Designing a minibinder against an IS200/IS605 family transposase

The site on this IS200/IS605 family transposase, from a Planctomycetota bacterium, poses a problem of mixed chemistry. Aromatic and aliphatic side chains on its strands and helices lie alongside hydroxyls, exposed backbone and charges of both signs. A binder has to cover the nonpolar surface without leaving polar groups stranded away from both water and a partner. Every structure and outcome here is a computational prediction, and nothing has been measured in an assay.

Target sequence: MGSTYYSVHVHVIFTCKDRRPLITPDIQSRIHKYISGICRKRDCHLVEGGGVDNHLHLLIGLSMTNAIADLLRDIKANSSRWVHETWPKQEFGWQDGYAAFSVSASMIARTRKYIRNQEEHHKKHSLEDELDGFLKMHGMVLNEDGSVSRAPLPEPDDSAAPDGAQDDGSD

Starting binder, 63 residues in three helices: SEEKEKVKKLLDAAEEIFEENLPGDPELRELLEQIKKIFEVSPDYDATKIAIAFFLYPLAEKQ

Predicted complex (target, then binder):
């Protein structure tokens, strides 16, 4: 039997049903350890888990023997059941589906850092505020209707060219 | 649909930002292409926002 070498990582995102903020602080403090146990039973491992009140981020190292769809179905089904058993009066459910992205070795550290910092980032800024901030740094805005448009350009700086190429705006 | 159009506009914006700032980063290009491949076929605006915030995060870190 030959040797097989395997290192495959995915970054997975689930959202709560109807994007509602159903992940309470009590759930958040415990759910990643529970998910880690599910991963281990399938010879996968949870490298990093995080999220906020309405979605999770999971960085998962996959086994050679699992389809990611089977693993994620188990994670969603078993974690939902666990939440209902642990907090029987609390409404909870995942949205159907997930997003999964392959993660190269060089992106693992960046992905872990982002996931670890999710709760702290979102204490001060919503996802929409964070996204709008990134867009504004690059001359764009996130509109109230959810669309993205280009911000009005500032007036040109007349110091850049000595002759005729300038338009002196009135800022 | 409106959701498909909102997704497309957000993906286009993220690509424009990437091309202006880090066009030579093959890891971020691959991530952007994965995000586009998923959400152009199955539009989900809330999931796209989450993915694009993650994608743009390295640009905000100023490393």
């Amino acid at each position: 039997m030959g040797s097989t070498y395997y290192s495959v990582h995915v970054h997975v995102i689930f959202t709560c049903k109807d994007r509602r903020p159903l992940i309470t602080p009590d759930i958040q403090s415990r759910i990643h350890k529970y998910i880690s146990g599910i991963c281990r039973k399938r010879d996968c491992h949870l490298v990093e888990g995080g999220g906020v009140d309405n979605h999770l981020h999971l960085l998962i190292g996959l086994s050679m023997t699992n389809a990611i769809a089977d693993l994620l179905r188990d994670i969603k089904a078993n974690s939902s059941r666990w939440v209902h058993e642990t907090w029987p009066k609390q409404e909870f459910g995942w949205q159907d589906g997930y997003a999964a992205f392959s993660v190269s070795a060089s992106m693992i550290a960046r992905t872990r850092k982002y996931i670890r910092n999710q709760e702290e980032h979102h204490k001060k800024h919503s996802l929409e505020d964070e996204l709008d901030g990134f867009l504004k740094m690059h001359g764009m805005v996130l509109n109230e209707d959810g669309s993205v448009s280009r911000a009005p350009l500032p007036e040109p700086d007349d110091s850049a060219a000595p002759d005729g190429a300038q338009d002196d705006g009135s800022d | 649909s409106e959701e498909k159009e909102k997704v497309k506009k957000l993906l286009d914006a993220a690509e424009e930002i990437f091309e202006e700032n880090l066009p030579g980063d093959p890891e971020l290009r691959e991530l952007l292409e994965q995000i586009k491949k998923i959400f152009e076929v199955s539009p989900d605006y809330d999931a796209t926002k989450i993915a694009i915030a993650f994608f743009l995060y390295p640009l905000a870190e100023k490393q």

In the starting model, the binder's first helix lies against target Leu131, His138 and Met140, its second runs past target Phe101 and Met107, and its third meets target Ile13, Tyr114 and Phe134. Each step makes one mutation in the parent, meaning the best binder so far, and is compared with that parent.

Step 1 changes phenylalanine 54 to isoleucine, and the predicted effect is negative. In the parent, Phe54 on the third helix rests against target His11, Thr111 and Tyr114, where a strand meets a helix. The variant cannot be placed on the target with confidence. Isoleucine is smaller and branches next to the backbone, so its shape may suit this recess poorly.

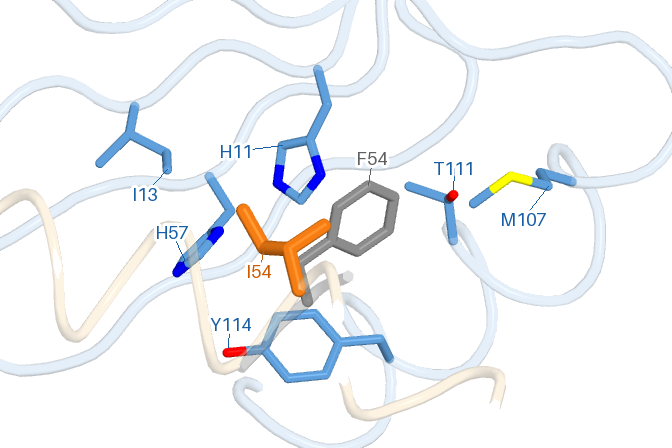
Phenylalanine 54 to isoleucine near target His11, Thr111 and Tyr114, with the old side chain gray, the new one orange and target residues blue. Each close-up shows one of several predicted models, with close polar atoms joined by dashes; a bond that most other predictions lack is treated as absent in the text.

Step 2 takes leucine 10 to arginine, giving a poorer predicted binder. Leu10, on the first helix, lies against target Leu131, while the arginine variant has no reliable docked position. The likely cost is that of pushing a charged group into a hydrocarbon contact.

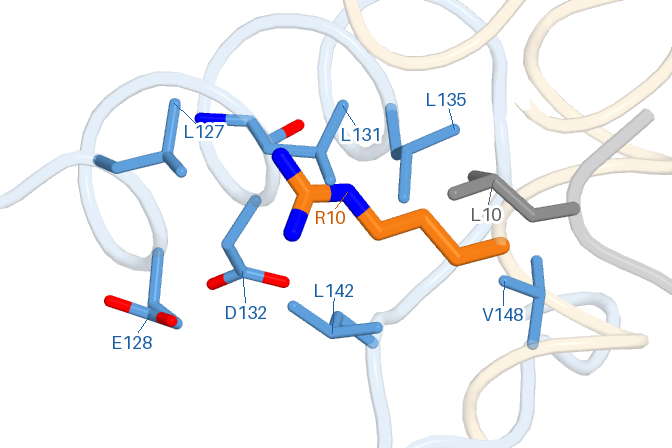
Leucine 10 to arginine, overlaid on the parent's pose, near target Leu131, Leu135 and Val148.

In step 3, glutamate 27 to aspartate is predicted to be beneficial. Both acids, early in the second helix, hydrogen-bond to target Ser104 and Ser106 and touch target Met107, so the contacts alone do not explain the gain. The shorter side chain may hold its carboxylate at the hydroxyls with less loss of freedom. The Asp27 variant becomes the parent.

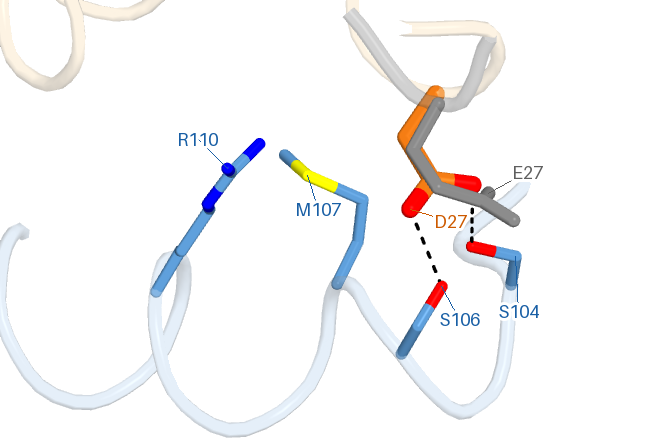
Glutamate 27 to aspartate beside target Ser104, Ser106, Met107 and Arg110.

Step 4, asparagine 21 to arginine, ranks worse. Asn21 on the first helix forms a hydrogen bond with target His138, and with arginine the model settles on no trustworthy complex. The long cationic side chain may overshoot a partner that a short amide can reach.

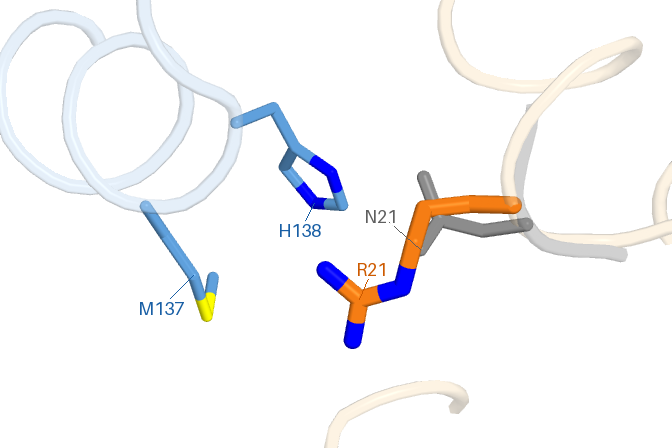
Asparagine 21 to arginine near target Met137 and His138.

Step 5 converts phenylalanine 39 to leucine, which is inferior by the score. Phe39 on the second helix only grazes target Ala99 and Phe101, and leucine keeps no consistent contact. Elsewhere, binder Ile52 and Ala53 gain contacts with target Leu131 and Phe134 respectively, while binder Asn21 loses its bond to target His138. These distant changes suggest that the ring helps set the arrangement of the binder's helices.

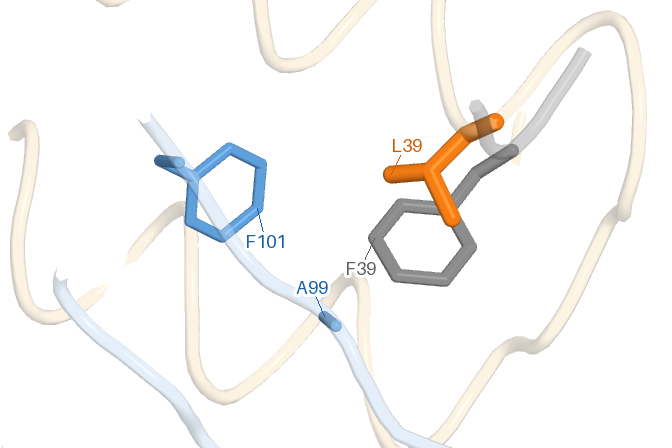
Phenylalanine 39 to leucine near target Ala99 and Phe101.

For step 6, alanine 13 to aspartate, the predicted effect is strongly negative. The methyl group of Ala13, on the first helix, nestles against target Met140 and Val148. The variant yields no dependable pose, probably because a carboxylate is both larger and costly to strip of water between nonpolar side chains.

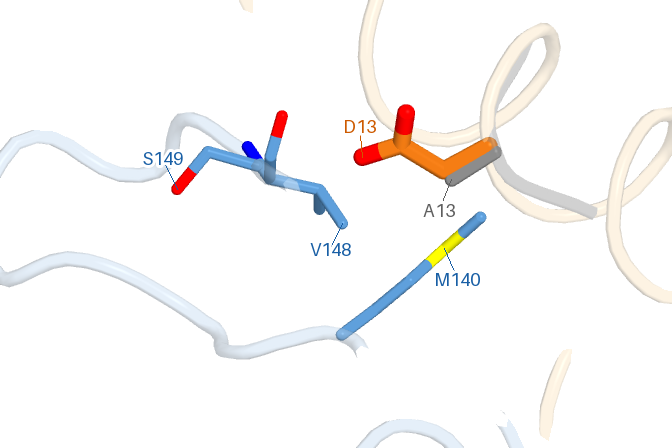
Alanine 13 to aspartate, overlaid on the parent's pose, near target Met140 and Val148.

Step 7 changes leucine 28 to tryptophan and ranks far worse. Leu28 on the second helix makes only glancing contact with target Met107 and Arg110, and the variant's placement is uncertain. So light a contact explains little, though the bulky indole could crowd the target or the binder's own core.

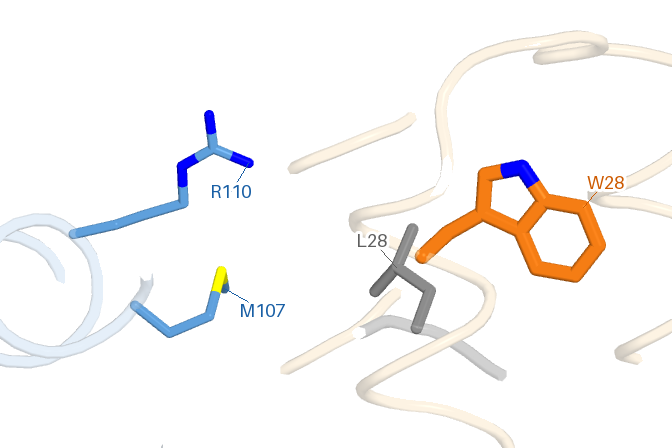
Leucine 28 to tryptophan near target Met107 and Arg110.

In step 8, glutamine 34 to phenylalanine gives a much poorer predicted binder. From the second helix, Gln34 lies along target Phe101 and Ser102 and hydrogen-bonds to both the backbone and the side chain of that serine. No convincing complex emerges with phenylalanine, whose ring has no donor or acceptor to offer the target strand.

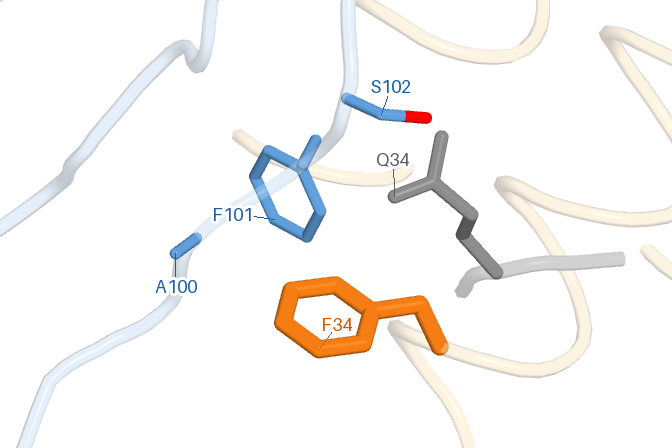
Glutamine 34 to phenylalanine beside target Ala100, Phe101 and Ser102.

Step 9, aspartate 27 to leucine, is predicted to be strongly deleterious. Leucine is close to aspartate in shape but cannot accept its hydrogen bonds from target Ser104 and Ser106, and the variant does not dock reliably. A possible nonpolar contact with target Met107 seems no substitute for the carboxylate.

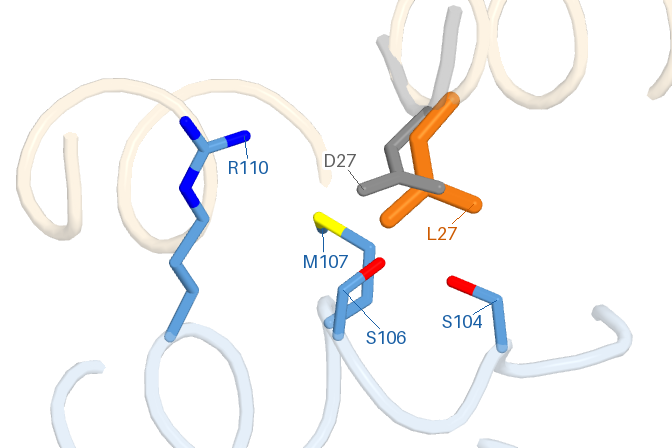
Aspartate 27 to leucine, overlaid on the parent's pose, near target Ser104, Ser106 and Met107.

Step 10 takes aspartate 44 to asparagine, and the predicted effect is strongly positive. This position sits in the loop between the second and third helices. Although Asp44 pairs with target Arg19 in the starting model, it has no lasting contact in the current parent. Asn44 hydrogen-bonds to target Thr15 and lies against target Gln95 and Gly97. A neutral amide can donate as well as accept hydrogen bonds and is easier to bury, which may let the loop settle.

The neighboring binder residues engage too: Ile38 reaches target Ala99, Ser42 bonds to the backbone of target Tyr98, and Pro43 meets target Gly97. In exchange, binder Asn21, Ile35 and Tyr45 let go of target His138, Phe101 and Gly146, respectively. Asn44 joins Asp27 in the parent.

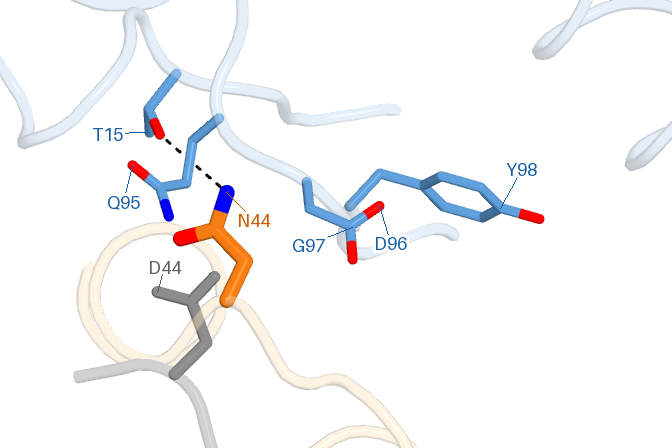
Aspartate 44 to asparagine, with the old binder overlaid on the new pose, near target Thr15, Gln95 and Gly97.

Step 11, lysine 9 to valine, ranks worse. Lys9 on the first helix touches target Ser147, and valine keeps this and adds target Val148. Binder Asp25 also gains a salt bridge with target Arg110, and binder Ile35 and Phe39 meet target Phe101. However, binder Ile38, Ser42 and Pro43 lose their hold on target Gly97 to Ala99, which may outweigh the additions.

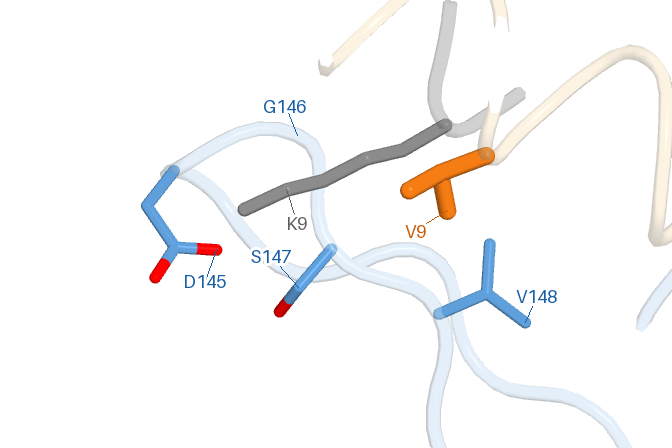
Lysine 9 to valine near target Gly146, Ser147 and Val148.

In step 12, aspartate 27 to histidine is far inferior by the score. Histidine retains the hydrogen bonds to target Ser104 and Ser106 and the contact with target Met107, so the local contacts do not account for the drop. Binder Ala13, Asn21 and Ile35 gain contacts, but the Ile38, Ser42 and Pro43 contacts with target Gly97 to Ala99 again disappear. The larger ring may shift the binder, or the negative charge itself may matter near target Arg110.

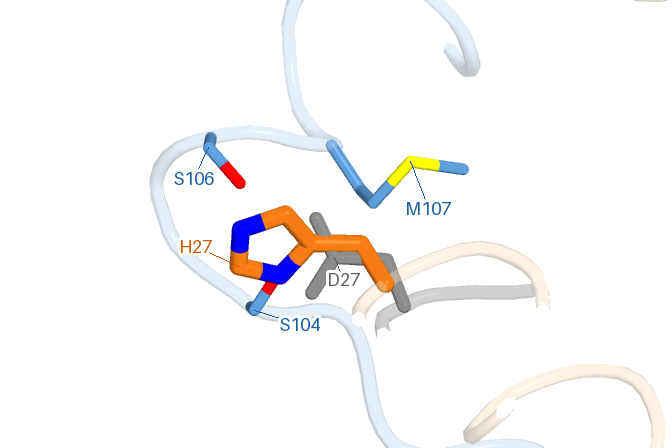
Aspartate 27 to histidine beside target Ser104, Ser106 and Met107.

Step 13 converts glutamine 34 to leucine, and the result ranks much worse. The hydrogen bonds to target Ser102 are no longer possible, and the pose becomes unreliable. Since aliphatic and aromatic replacements both fare badly, loss of the amide is a likelier cause than bulk alone.

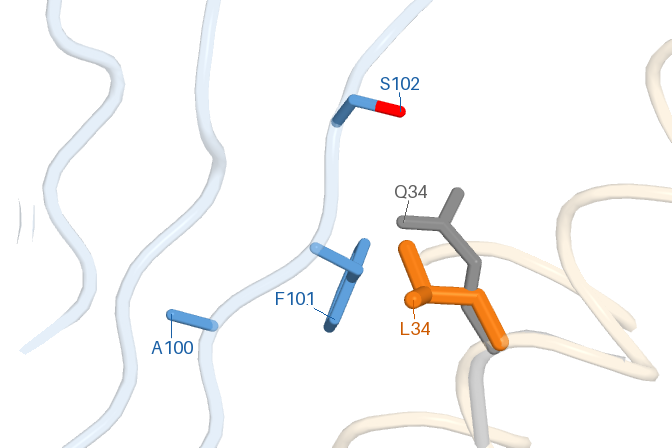
Glutamine 34 to leucine, overlaid on the parent's pose, near target Phe101 and Ser102.

With step 14, proline 58 to methionine, comes a much better predicted binder. Pro58 in the third helix contacts only target Arg110. Methionine keeps that contact and extends to target Met107 and Tyr114, while binder Lys62 comes to rest against target Met107 and Arg110. The flexible nonpolar chain probably fills space along the target helix, and restoring a backbone NH may also steady the binder's own helix. Met58 is carried forward with Asp27 and Asn44.

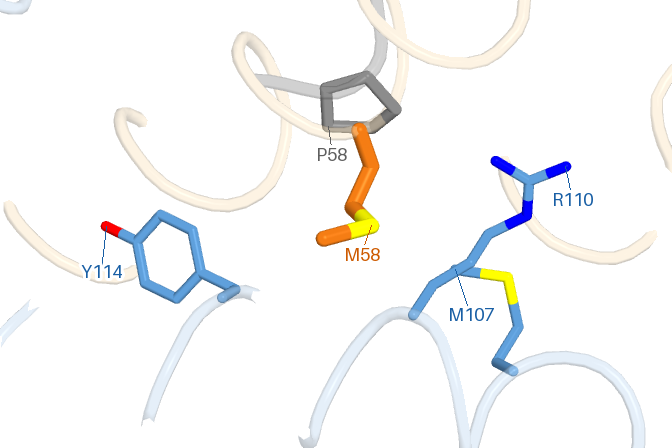
Proline 58 to methionine against target Met107, Arg110 and Tyr114.

Step 15 changes leucine 10 to isoleucine and is predicted to be neutral. Both side chains touch target Leu131, with isoleucine trading target Val148 for Leu142. Together with the arginine result, this suggests that nonpolar character matters more here than exact branching. The parent keeps Leu10.

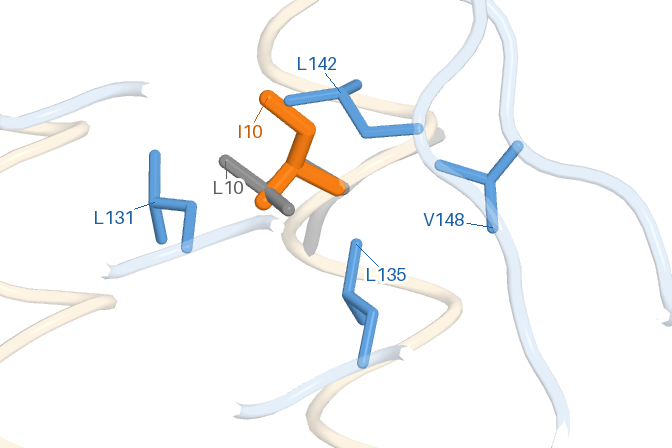
Leucine 10 to isoleucine among target Leu131, Leu135, Leu142 and Val148.

For step 16, serine 42 to glutamate, the predicted effect is negative. Ser42 in the binder's loop hydrogen-bonds to the backbone of target Tyr98, whereas glutamate finds no stable partner. Binder Pro43 also leaves target Gly97, although binder Asn21 and Ala51 pick up target His138 and Phe101. A small hydroxyl seems to allow a close approach that a long, charged side chain does not.

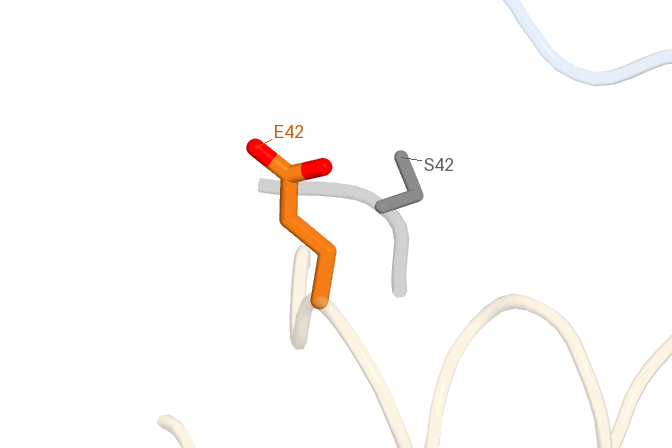
Serine 42 to glutamate, with the old binder overlaid on the new pose and no target residue close enough to be drawn.

Step 17, phenylalanine 54 to leucine, ranks about the same. Leucine preserves the ring's contacts with target His11, Phe101 and Tyr114 and gives up only target Thr111. An aromatic ring therefore appears dispensable, and isoleucine's poorer showing may reflect its branching, though that was in an earlier parent. Phe54 stays.

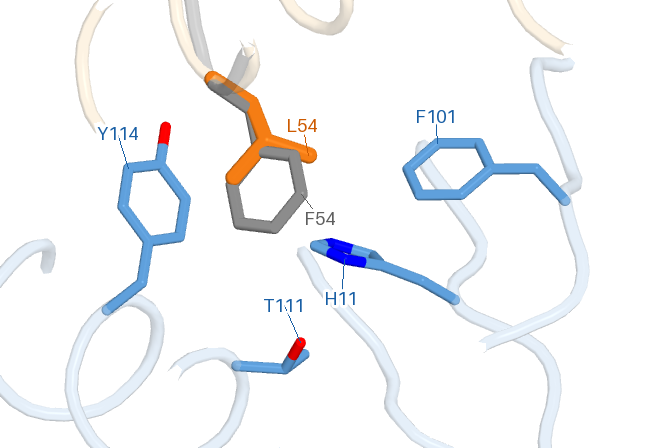
Phenylalanine 54 to leucine among target His11, Phe101, Thr111 and Tyr114.

In step 18, glutamate 30 to lysine leaves the score essentially unchanged. Glu30 on the second helix just brushes target Ser102 and Ser104, and lysine brushes only Ser102. Tolerance of a charge reversal fits a position facing mostly solvent, and the parent is retained.

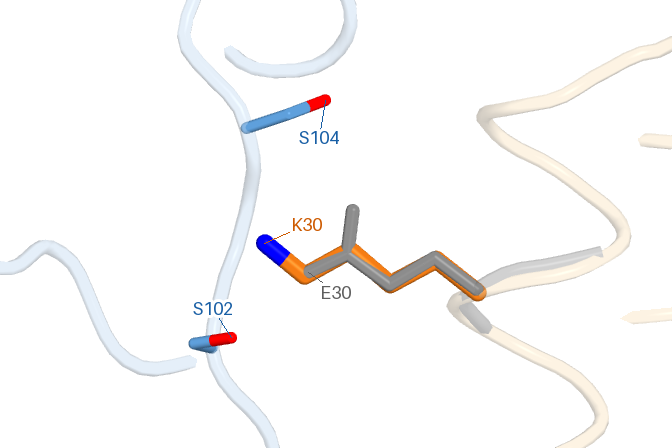
Glutamate 30 to lysine near target Ser102 and Ser104.

The best design overall combines glutamate 27 to aspartate, aspartate 44 to asparagine and proline 58 to methionine. It ranks far better than the starting binder, and its interface is modelled with confidence.

Final binder: SEEKEKVKKLLDAAEEIFEENLPGDPDLRELLEQIKKIFEVSPNYDATKIAIAFFLYMLAEKQ

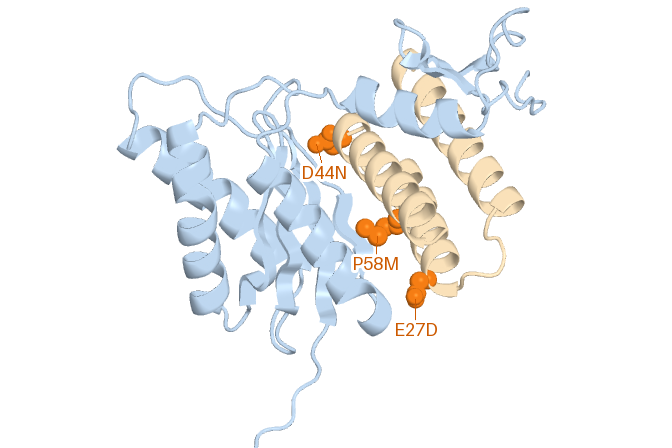
The whole final complex, with the target pale blue, the binder pale orange and the side chains that differ from the start as orange spheres.

The predictions favor a binder with a broad nonpolar face. That means leucine or isoleucine at binder position 10 against target Leu131, a small alanine at 13 against target Met140, phenylalanine or leucine at 54 between target His11 and Tyr114, and methionine rather than proline at 58 along target Met107, Arg110 and Tyr114. The final model extends this face with binder Leu31 and Ile38 on target Phe101, binder Ile50 on target Ile13, and binder Leu56, Tyr57 and Ala60 on target Phe134. Binder Asp46, Lys49 and Glu61 add salt bridges with target Arg19, Glu128 and Arg110, respectively. None of these supporting positions is tested by mutation.

The predictions also favor well-fitted polar anchors: a short carboxylate at binder position 27 for target Ser104 and Ser106, glutamine at 34 for target Ser102, serine at 42 for the backbone of target Tyr98, and a neutral amide at 44 for target Thr15. They disfavor charge at binder positions 10 and 13, long charged side chains at 21 and 42, nonpolar replacements at 27 and 34, histidine at 27, tryptophan at 28, leucine at 39 and isoleucine at 54. They likewise disfavor changes, such as valine at 9, that add contacts elsewhere while loosening the binder's hold on target Gly97 to Ala99.